Scientist: The surface this minibinder covers is a largely hydrophobic stretch of strands and loops, reaching to the C-terminal end of a Uma2 family endonuclease from Cyanophyceae.

The target is: MQQGIPSYRLTMKTEVAVSGARISVRLPDLLVLSEELATEMEGASRSIILMDMPPPLLAVEVVSPNQEKRDYRYKRSEYAARGIAEYWIIDPLQQQVMILELVEGLYEEKVYRDSDRVFSPLFPQINLTVEQVLQAS

The 84-residue starting binder is: LYNYYKKLKLRIIFKLIFAILAPQGRFSGRFNGRSFTVRLENGRFRFEGDDDNAIDAFFEFLSERGLLRGVDREDIEEFRELVR

Modelled complex:
């Protein structure tokens, strides 16, 4: 059984540059970093992952009202191009979890609902159902 | 409605953080000489015992790692009430 990753590889409120032609910055709700990237970010005064740095391994977005197209279309395209290995869209509005795995430059998705156990290739030991992820209490 | 989704987002994010850090559902650590143990059972947080020091150590551990950035005091207090 593999242990969890170290806490310094998880971060909130860290910006991710997503465009090579001009600076475009996103602020995912949660990131998981590789060890190399976490080391590179240590001690930085500004928490931003630049285009010349390795991409984060995972970006997680929780859908907010009236922002669905941004998460399901724009960020999906941007994060794939950035090379982010997994992208999770957590949708309390539609009551679903979408796990997107980057395969040859494109995201392939799996959608989970209700009592489905969420499965992530990066974190296969996660033991939460969609209901448990989304419950308010 | 805004406050409901903000709080729900935080609960979701903290559950995911915990699930990634401690896939077996239990996480123990030390912060400033204080020990803490936290569990995630059926989507609910549980601290071993009722020791507020363990809860404080957990939140300070997260804060030191930057995991509480952008979370205001009201949100922290709501999370604390959820784990009691």
């Amino acid at each position: 059984m593999q242990q969890g990753i170290p806490s310094y590889r998880l971060t909130m409120k860290t910006e991710v540059a997503v465009s090579g032609a001009r600076i475009s910055v996103r602020l995912p709700d949660l990131l998981v970093l590789s060890e190399e990237l976490a080391t590179e970010m240590e001690g930085a005064s500004r928490s931003i992952i630049l285009m010349d740095m390795p991409p984060p391994l995972l970006a997680v977005e929780v859908v907010s009202p009236n922002q669905e197209k941004r998460d399901y279309r724009y960020k999906r395209s941007e994060y794939a191009a950035r090379g982010i290995a997994e992208y999770w869209i957590i949708d309390p509005l539609q009551q679903q979890v979408m796990i997107l795995e980057l395969v040859e430059g494109l995201y392939e998705e799996k959608v989970y609902r209700d009592s489905d156990r969420v499965f992530s290739p990066l974190f296969p030991q996660i033991n939460l159902t969609v209901e448990q992820v989304l419950q308010a209490s | 409605l805004y406050n409901y989704y903000k709080k729900l987002k935080l609960r979701i994010i903290f559950k995911l953080i915990f699930a990634i850090l401690a896939p077996q559902g239990r996480f123990s650590g030390r912060f400033n000489g204080r020990s803490f143990t936290v569990r995630l059972e059926n989507g609910r947080f549980r601290f071993e015992g009722d020791d507020d020091n363990a809860i404080d150590a957990f939140f300070e551990f997260l804060s030191e790692r930057g995991l509480l950035r952008g979370v205001d005091r009201e949100d922290i207090e709501e999370f604390r009430e959820l784990v009691r």

How does it sit there?

Colleague: Its first helix lies across target residues L10, L30, V62, W88, I90 and V133. All the structures and effects here come from a model, so they are plausible but untested.

Scientist: What happens with I12V+K15L+L67I?

Colleague: Predicted affinity is about the same. The smaller V12 keeps target V62 and I90 but no longer reaches V133 and L134. L15 trades lysine's hydrogen bonds to the backbone of target Q132 and Q135 for packing on L128 and V133, while I67 adds a backbone bond to target M12. Gains and losses may cancel, and the starting design remains the parent sequence.

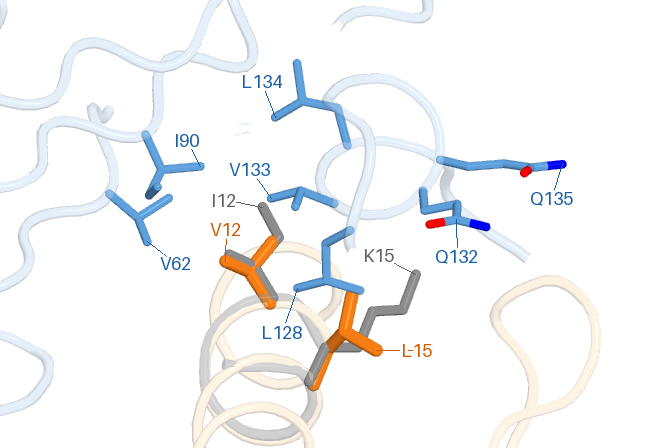
I12V and K15L near target V62, I90, L128 and V133, with old side chains gray, new ones orange and target residues blue. The close-ups each come from a single predicted structure, whose polar contacts are dashed; a bond that most other predictions lack is treated as absent in the text.

Scientist: And N3I+L21M+E41R+R46S?

Colleague: There is no real change in predicted affinity, so the parent sequence stands. Binder positions 3, 41 and 46 have no lasting contact with the target before or after. M21 keeps leucine's contact with target S7 but lets go of L10.

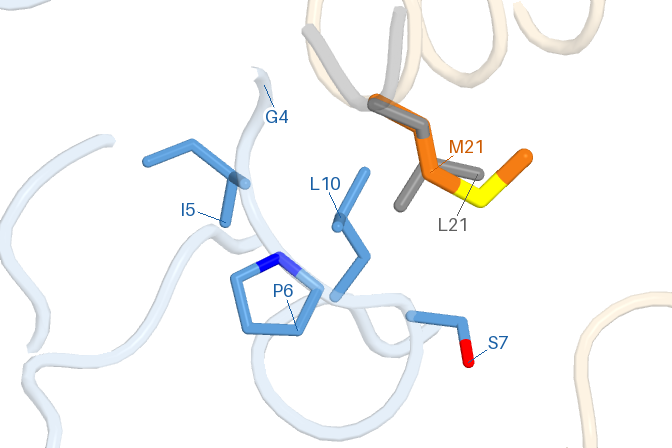
L21M beside target I5, S7 and L10.

Scientist: How does K9R+L16K+G43N fare?

Colleague: Predicted affinity is far lower, and the model cannot place the binder reliably. In the parent sequence, K9 pairs with target D29, G43's backbone bonds to target Q135, and L16 sits against target W88, I90 and V133. Burying a lysine in that oily patch is the likeliest problem, though the replacements aren't separated.

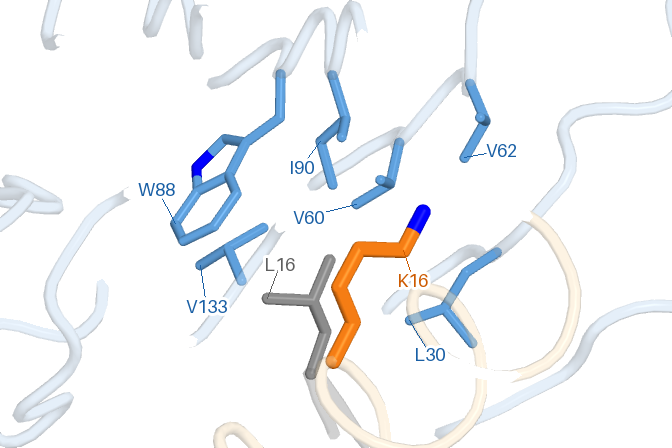
L16K among target L30, W88, I90 and V133.

Scientist: What about Q24E+R65L+L82H?

Colleague: Predicted affinity is higher, and this mutant becomes the parent sequence. H82 rests on target S137, where leucine had no stable contact. L65 gives up arginine's hydrogen bond to target S7, and position 24 grazes target Q3 instead of M1. Elsewhere, binder F14 meets target M12, and binder I20 moves from target I5 to Y8. These modest shifts don't single out a cause.

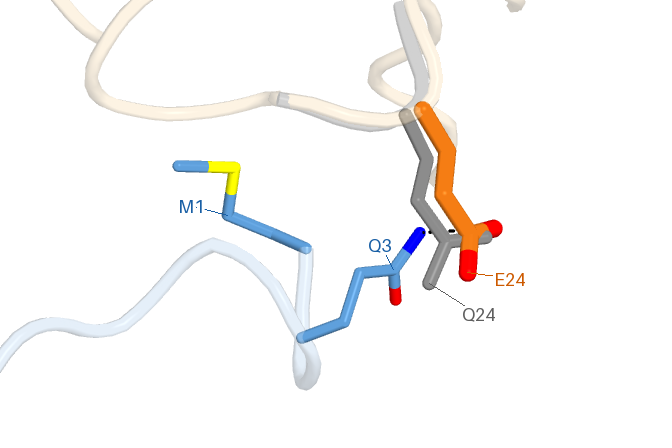
Q24E near target M1 and Q3.

Scientist: What does K15F+P23H+R44L do to that parent sequence?

Colleague: It lowers predicted affinity sharply. F15 packs on target L128, Q132 and V133 without lysine's backbone hydrogen bonds. H23 leaves target Q125, and L44 cannot hydrogen bond to target S137 as arginine does. Binder L8 and R11 also lose target A136, suggesting a looser hold on the target's tail.

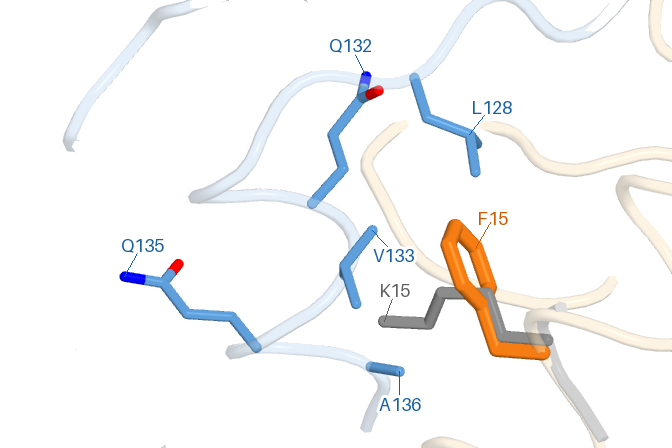
K15F against target L128, Q132 and V133.

Scientist: And the mutant I12M+I20V+E24Y+R44H?

Colleague: Predicted affinity is lower. M12 slides off target V62, I90 and V133, touching P92 and L134. V20 gains a backbone bond to target Y8 but falls short of W88, so the hydrophobic center is probably less well filled. H44 moves from target S137 to Q135, and Y24 finds no regular partner.

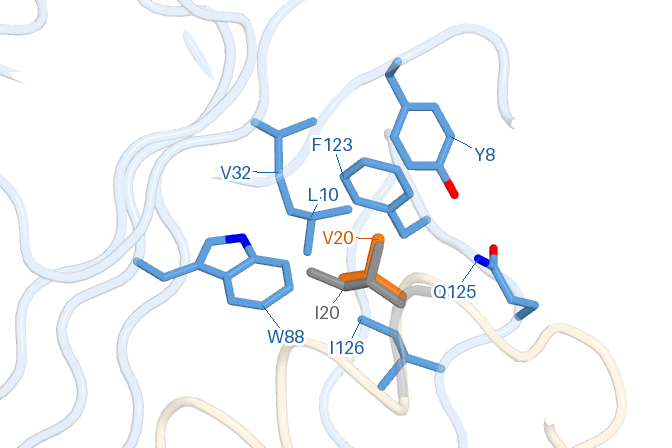
I20V near target Y8, L10, W88 and F123.

Scientist: Where does L8M+P23I+E24L+G43P come out?

Colleague: Far lower in predicted affinity. I23 adds target F123 and I126, and L24 reaches target Y8, but the binder shifts and its I20 loses that same tyrosine. M8 lets go of target A136, and P43 loses glycine's faint contacts around target Q135. New hydrophobic contacts seem to be worth little when the rest of the binder is displaced.

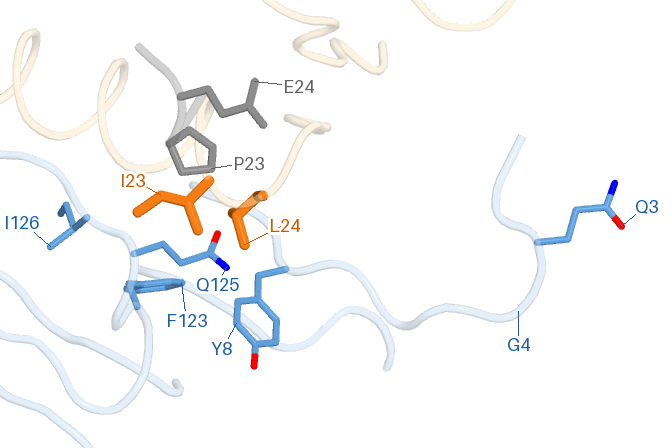
P23I and E24L near target Y8, F123, Q125 and I126.

Scientist: What is the effect of K15M+P23Y+S28W?

Colleague: A large drop in predicted affinity. M15 lies on target L128 and A136 but lacks lysine's hydrogen bonds, Y23 loses target Q125, and W28 picks up target Q3. Binder R44 also loses its bond to the backbone of target S137. Since leucine at 15 is tolerated in another mutant, losing the lysine may not be the whole explanation.

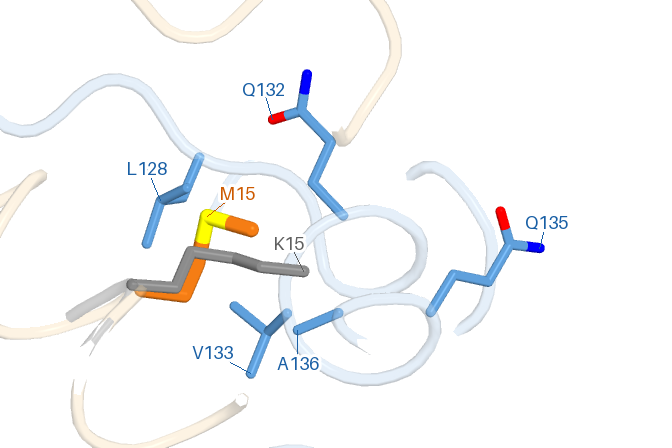
K15M beside target L128, Q132, Q135 and A136.

Scientist: How about Y5N+L8E+P23D?

Colleague: Here predicted affinity is lower. N5 loses the tyrosine's packing on target P65 and L93. E8 only grazes target A136, where leucine covers both it and P92, and D23 leaves target Q125. Proline rings offer nonpolar surface, which these polar side chains probably suit poorly.

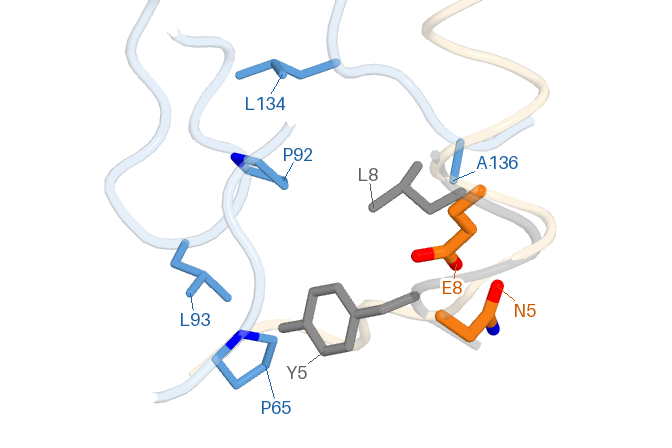
Y5N and L8E near target P65, P92, L93 and A136.

Scientist: What comes of I12W+F14I+I20K+V71Y?

Colleague: Predicted affinity is much lower, with no dependable binding pose to inspect. In the parent sequence, I12 fits against target V62, I90, V133 and L134, where tryptophan may be too bulky. I20 sits against target Y8, L10, W88 and F123, a poor home for a charge. Binder F14 and V71 touch only target M12, so I suspect them less.

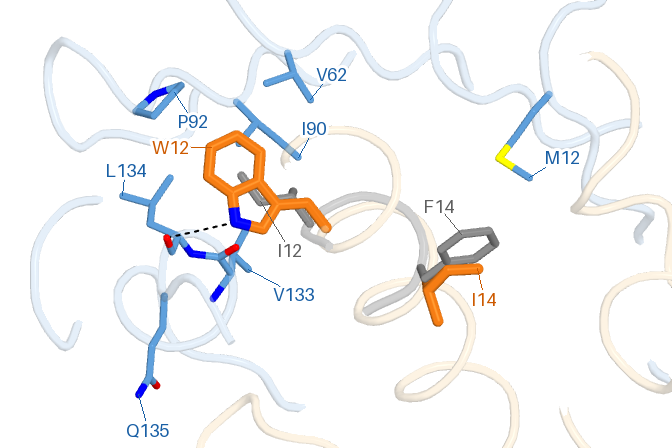
I12W and F14I near target M12, V62, I90 and V133.

Scientist: And I13E+P23T+F27M?

Colleague: This mutant is far lower in predicted affinity. I13 packs on target M12, D29, L30 and V62, whereas E13 loses that packing and brings a negative charge close to D29. Repulsion may be why the binder shifts. T23 hydrogen bonds to target Y8 and M27 reaches target L10, apparently without making up the loss.

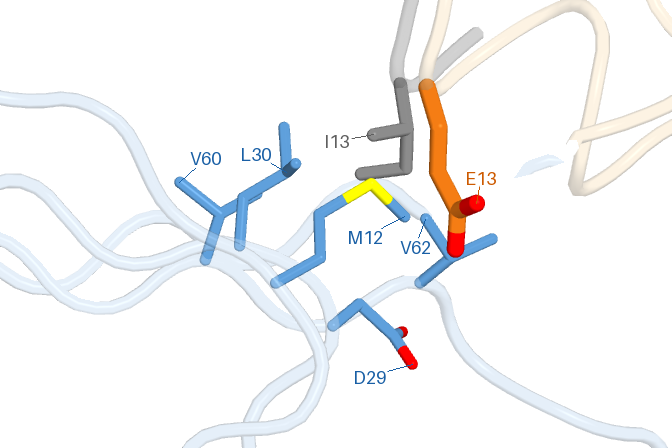
I13E near target M12, D29, L30 and V62.

Scientist: What do the predictions say for L10F+L16V+L21Q?

Colleague: Predicted affinity holds roughly steady, and the parent sequence stays. V16 keeps target W88 and exchanges I90 and V133 for L30, so a smaller hydrophobe seems acceptable. Q21 keeps target L10 and adds a hydrogen bond to the backbone of I5. Binder F10 rests on target M12, which leucine only brushes.

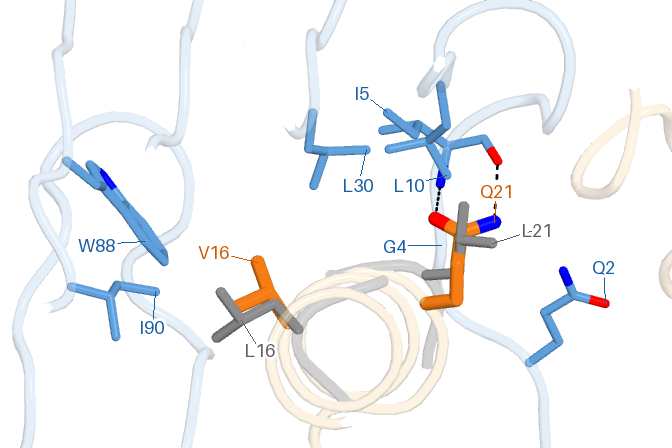
L16V and L21Q near target I5, L10, L30 and W88.

Scientist: And for L10I+R11M+L16F+R26G?

Colleague: Predicted affinity is essentially unchanged, so nothing is carried forward. F16 keeps leucine's partners and adds target L128, while M11 loses arginine's hydrogen bond to the backbone of target A136. Those may offset each other. Binder positions 10 and 26 have little contact either way.

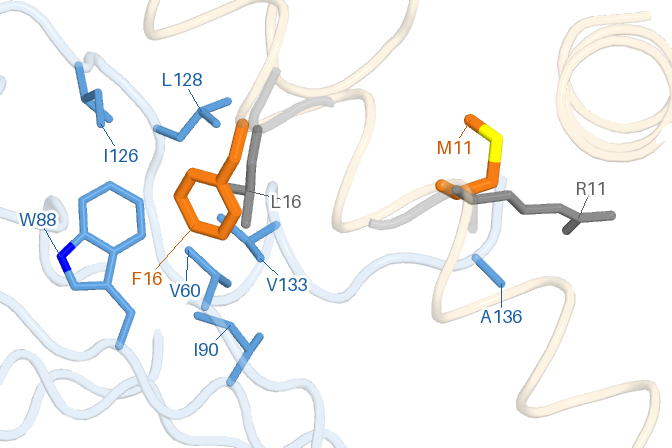
L16F and R11M near target W88, I90, L128 and A136.

Scientist: How does Y4I+L21M+H82L compare?

Colleague: Its predicted affinity is lower. I4 loses a light touch on target A136, M21 moves from target L10 to S7, and L82 still rests on target S137. Binder L8 loses target A136, and R44 its bond to the backbone of target S137. A looser tail may contribute, but the contacts give no clear cause.

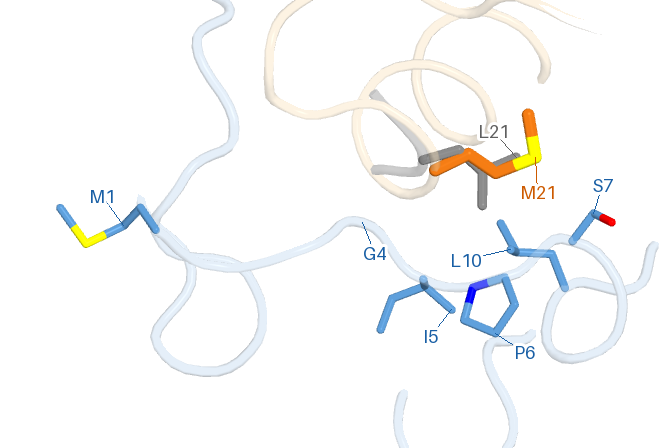
L21M near target I5, S7 and L10.

Scientist: What happens with I13L+I20V+R26L+R44N?

Colleague: Predicted affinity goes down. L13 keeps target D29 and V62 but loses M12 and L30, and V20 loses target Y8 and W88. N44 bonds to target Q135 instead of S137, and L26 loses a faint contact with target Q3. Even conservative replacements appear to thin the central packing, though these arrive together.

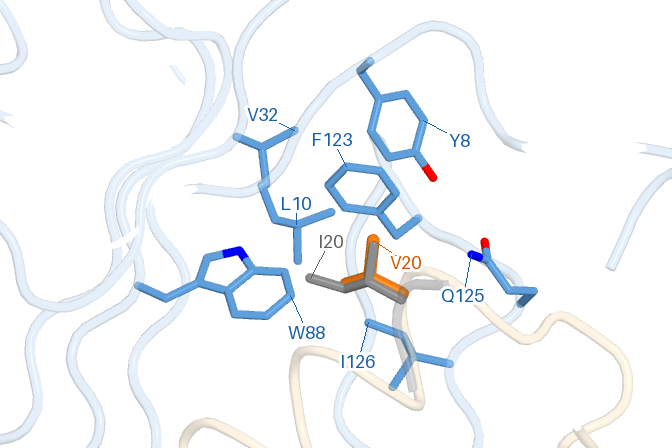
I20V beside target Y8, L10, W88 and F123.

Scientist: And with Y5F+L8Y+G33D+H82L?

Colleague: Predicted affinity is higher, making this the parent sequence. F5 gives up target L93 but spreads over V63, S64, P65 and P92. Binder Y8 keeps target P92 and A136, and adds both packing on L134 and a hydrogen bond to its backbone. D33 stays off the interface, and L82 only skims the target's tail. The aromatic pair is the likeliest source of the gain, since rings lie well on prolines, but neither is tried alone.

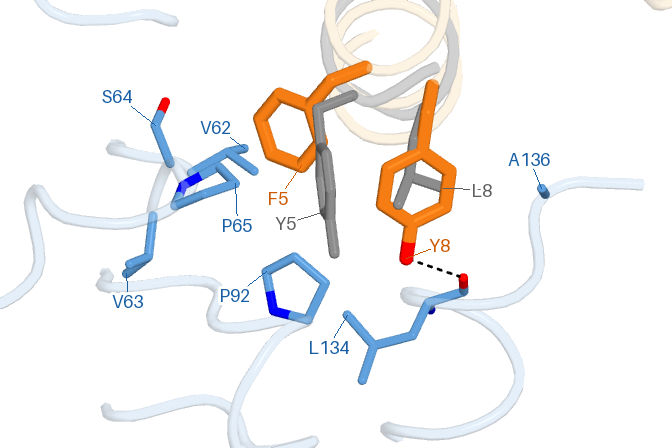
Y5F and L8Y against target P65, P92, L134 and A136.

Scientist: From there, what does I17T+A19S+L68V+G70N give?

Colleague: About the same predicted affinity, so the parent sequence is kept. N70 adds hydrogen bonds to target T11, T14, S47 and the backbone of M12. However, T17 loses target M12 and L30, and V68 recedes from target L10, while S19 keeps alanine's partners. The polar gains may just balance the lost packing.

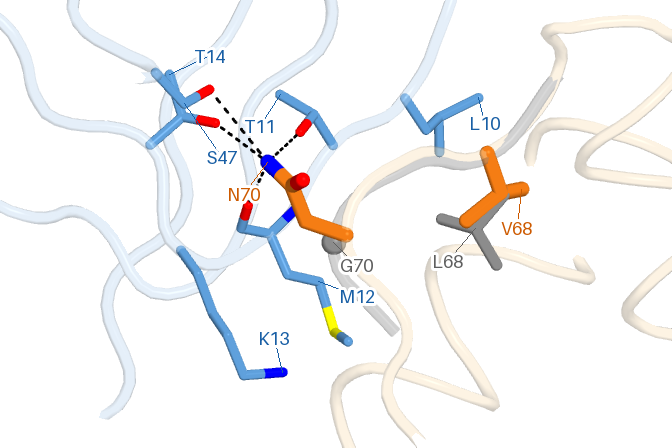
G70N and L68V near target L10, T11, T14 and S47.

Scientist: What about K15Q+L16F+E24D+V71I?

Colleague: Predicted affinity is far lower. Q15 bonds to the backbone of target Q132 but no longer Q135. F16 again adds target L128, I71 settles on target M12, and D24 stays out of contact. Binder I13 loses target V62, and I20 loses target W88 and its bond to Y8. F16 is tolerated in another setting, and these small changes don't fully explain so large a drop.

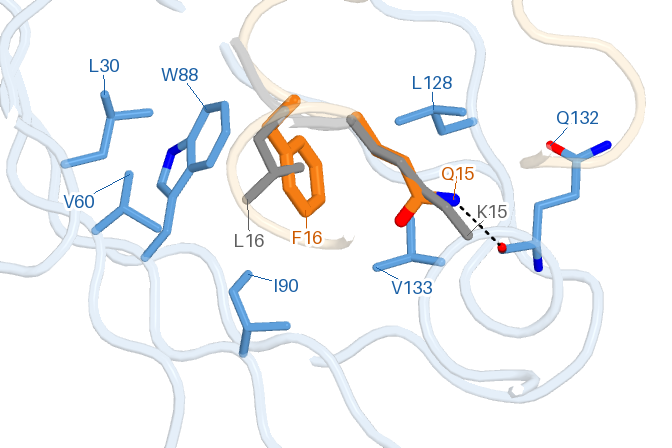
L16F and K15Q near target W88, L128, Q132 and V133.

Scientist: And F5Y+K9R+A19G+R44Y?

Colleague: Predicted affinity hardly moves, and the parent sequence stays. Y5 keeps only target P65, and G19 withdraws from target I126 and L128. R9 preserves the salt bridge to target D29 and adds a hydrogen bond to S64. Y44 replaces a hydrogen bond with packing on target Q135 and S137. Arginine's acceptability at 9 here points further toward L16K, or possibly G43N, in the K9R+L16K+G43N mutant.

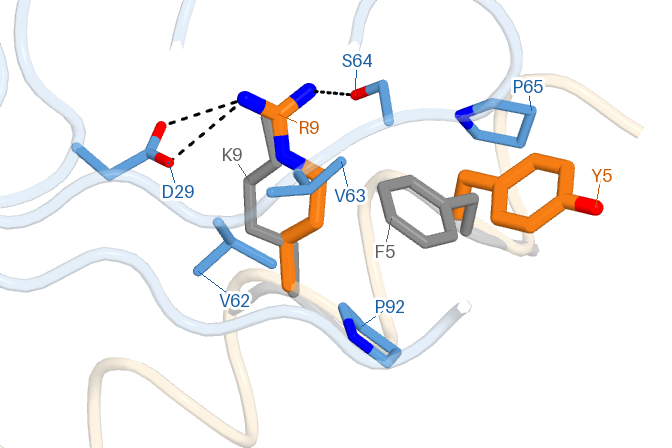
F5Y and K9R near target D29, V62, S64 and P65.

Scientist: Which design is best overall?

Colleague: The one carrying Y5F+L8Y+Q24E+G33D+R65L relative to the start, with position 82 back to leucine. Its predicted affinity is far higher than the starting design's, and the model is confident of the interface.

Its sequence is: LYNYFKKYKLRIIFKLIFAILAPEGRFSGRFNDRSFTVRLENGRFRFEGDDDNAIDAFFEFLSELGLLRGVDREDIEEFRELVR

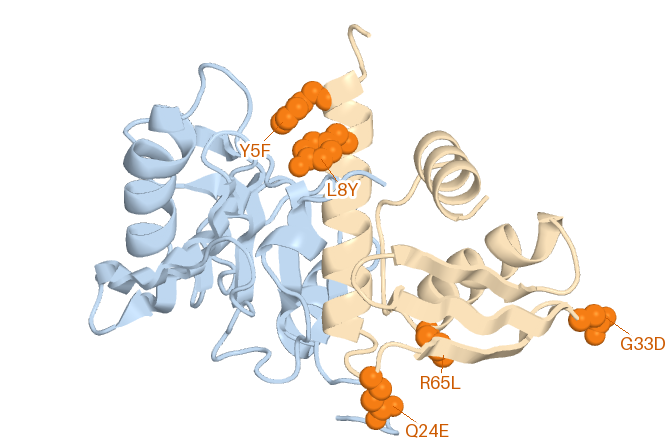
The final complex, with the target pale blue, the binder pale orange and side chains that differ from the start as orange spheres.

Scientist: So what does this target want from a binder?

Colleague: The predictions favor a helix with a well-fitted hydrophobic face. Binder I12, I13, L16, I17 and I20 cover target L10, L30, V62, W88, I90 and F123. Isoleucine looks best at 13 and 20, while 12 tolerates valine and 16 can take valine or phenylalanine in some combinations. Aromatic rings at binder positions 5 and 8 suit target P65 and P92, with the tyrosine at 8 also bonding to the backbone of target L134.

Around that core, they favor a positive side chain at binder position 9 facing target D29. Binder R11, K15 and R44 hydrogen bond to the target's tail, although each is replaced in some mutant without a net loss. The binder's loop from 66 to 70 adds backbone bonds along target R9 to K13, and binder D72 and D75 pair with that lysine.

They disfavor charges at binder positions 13, 16 and 20, great bulk at 12, and polar replacements such as asparagine at 5 and glutamate at 8. Binder P23 is also worth keeping, since every mutant that replaces it has lower predicted affinity. Every replacement comes with others, so these preferences are inferences from combinations.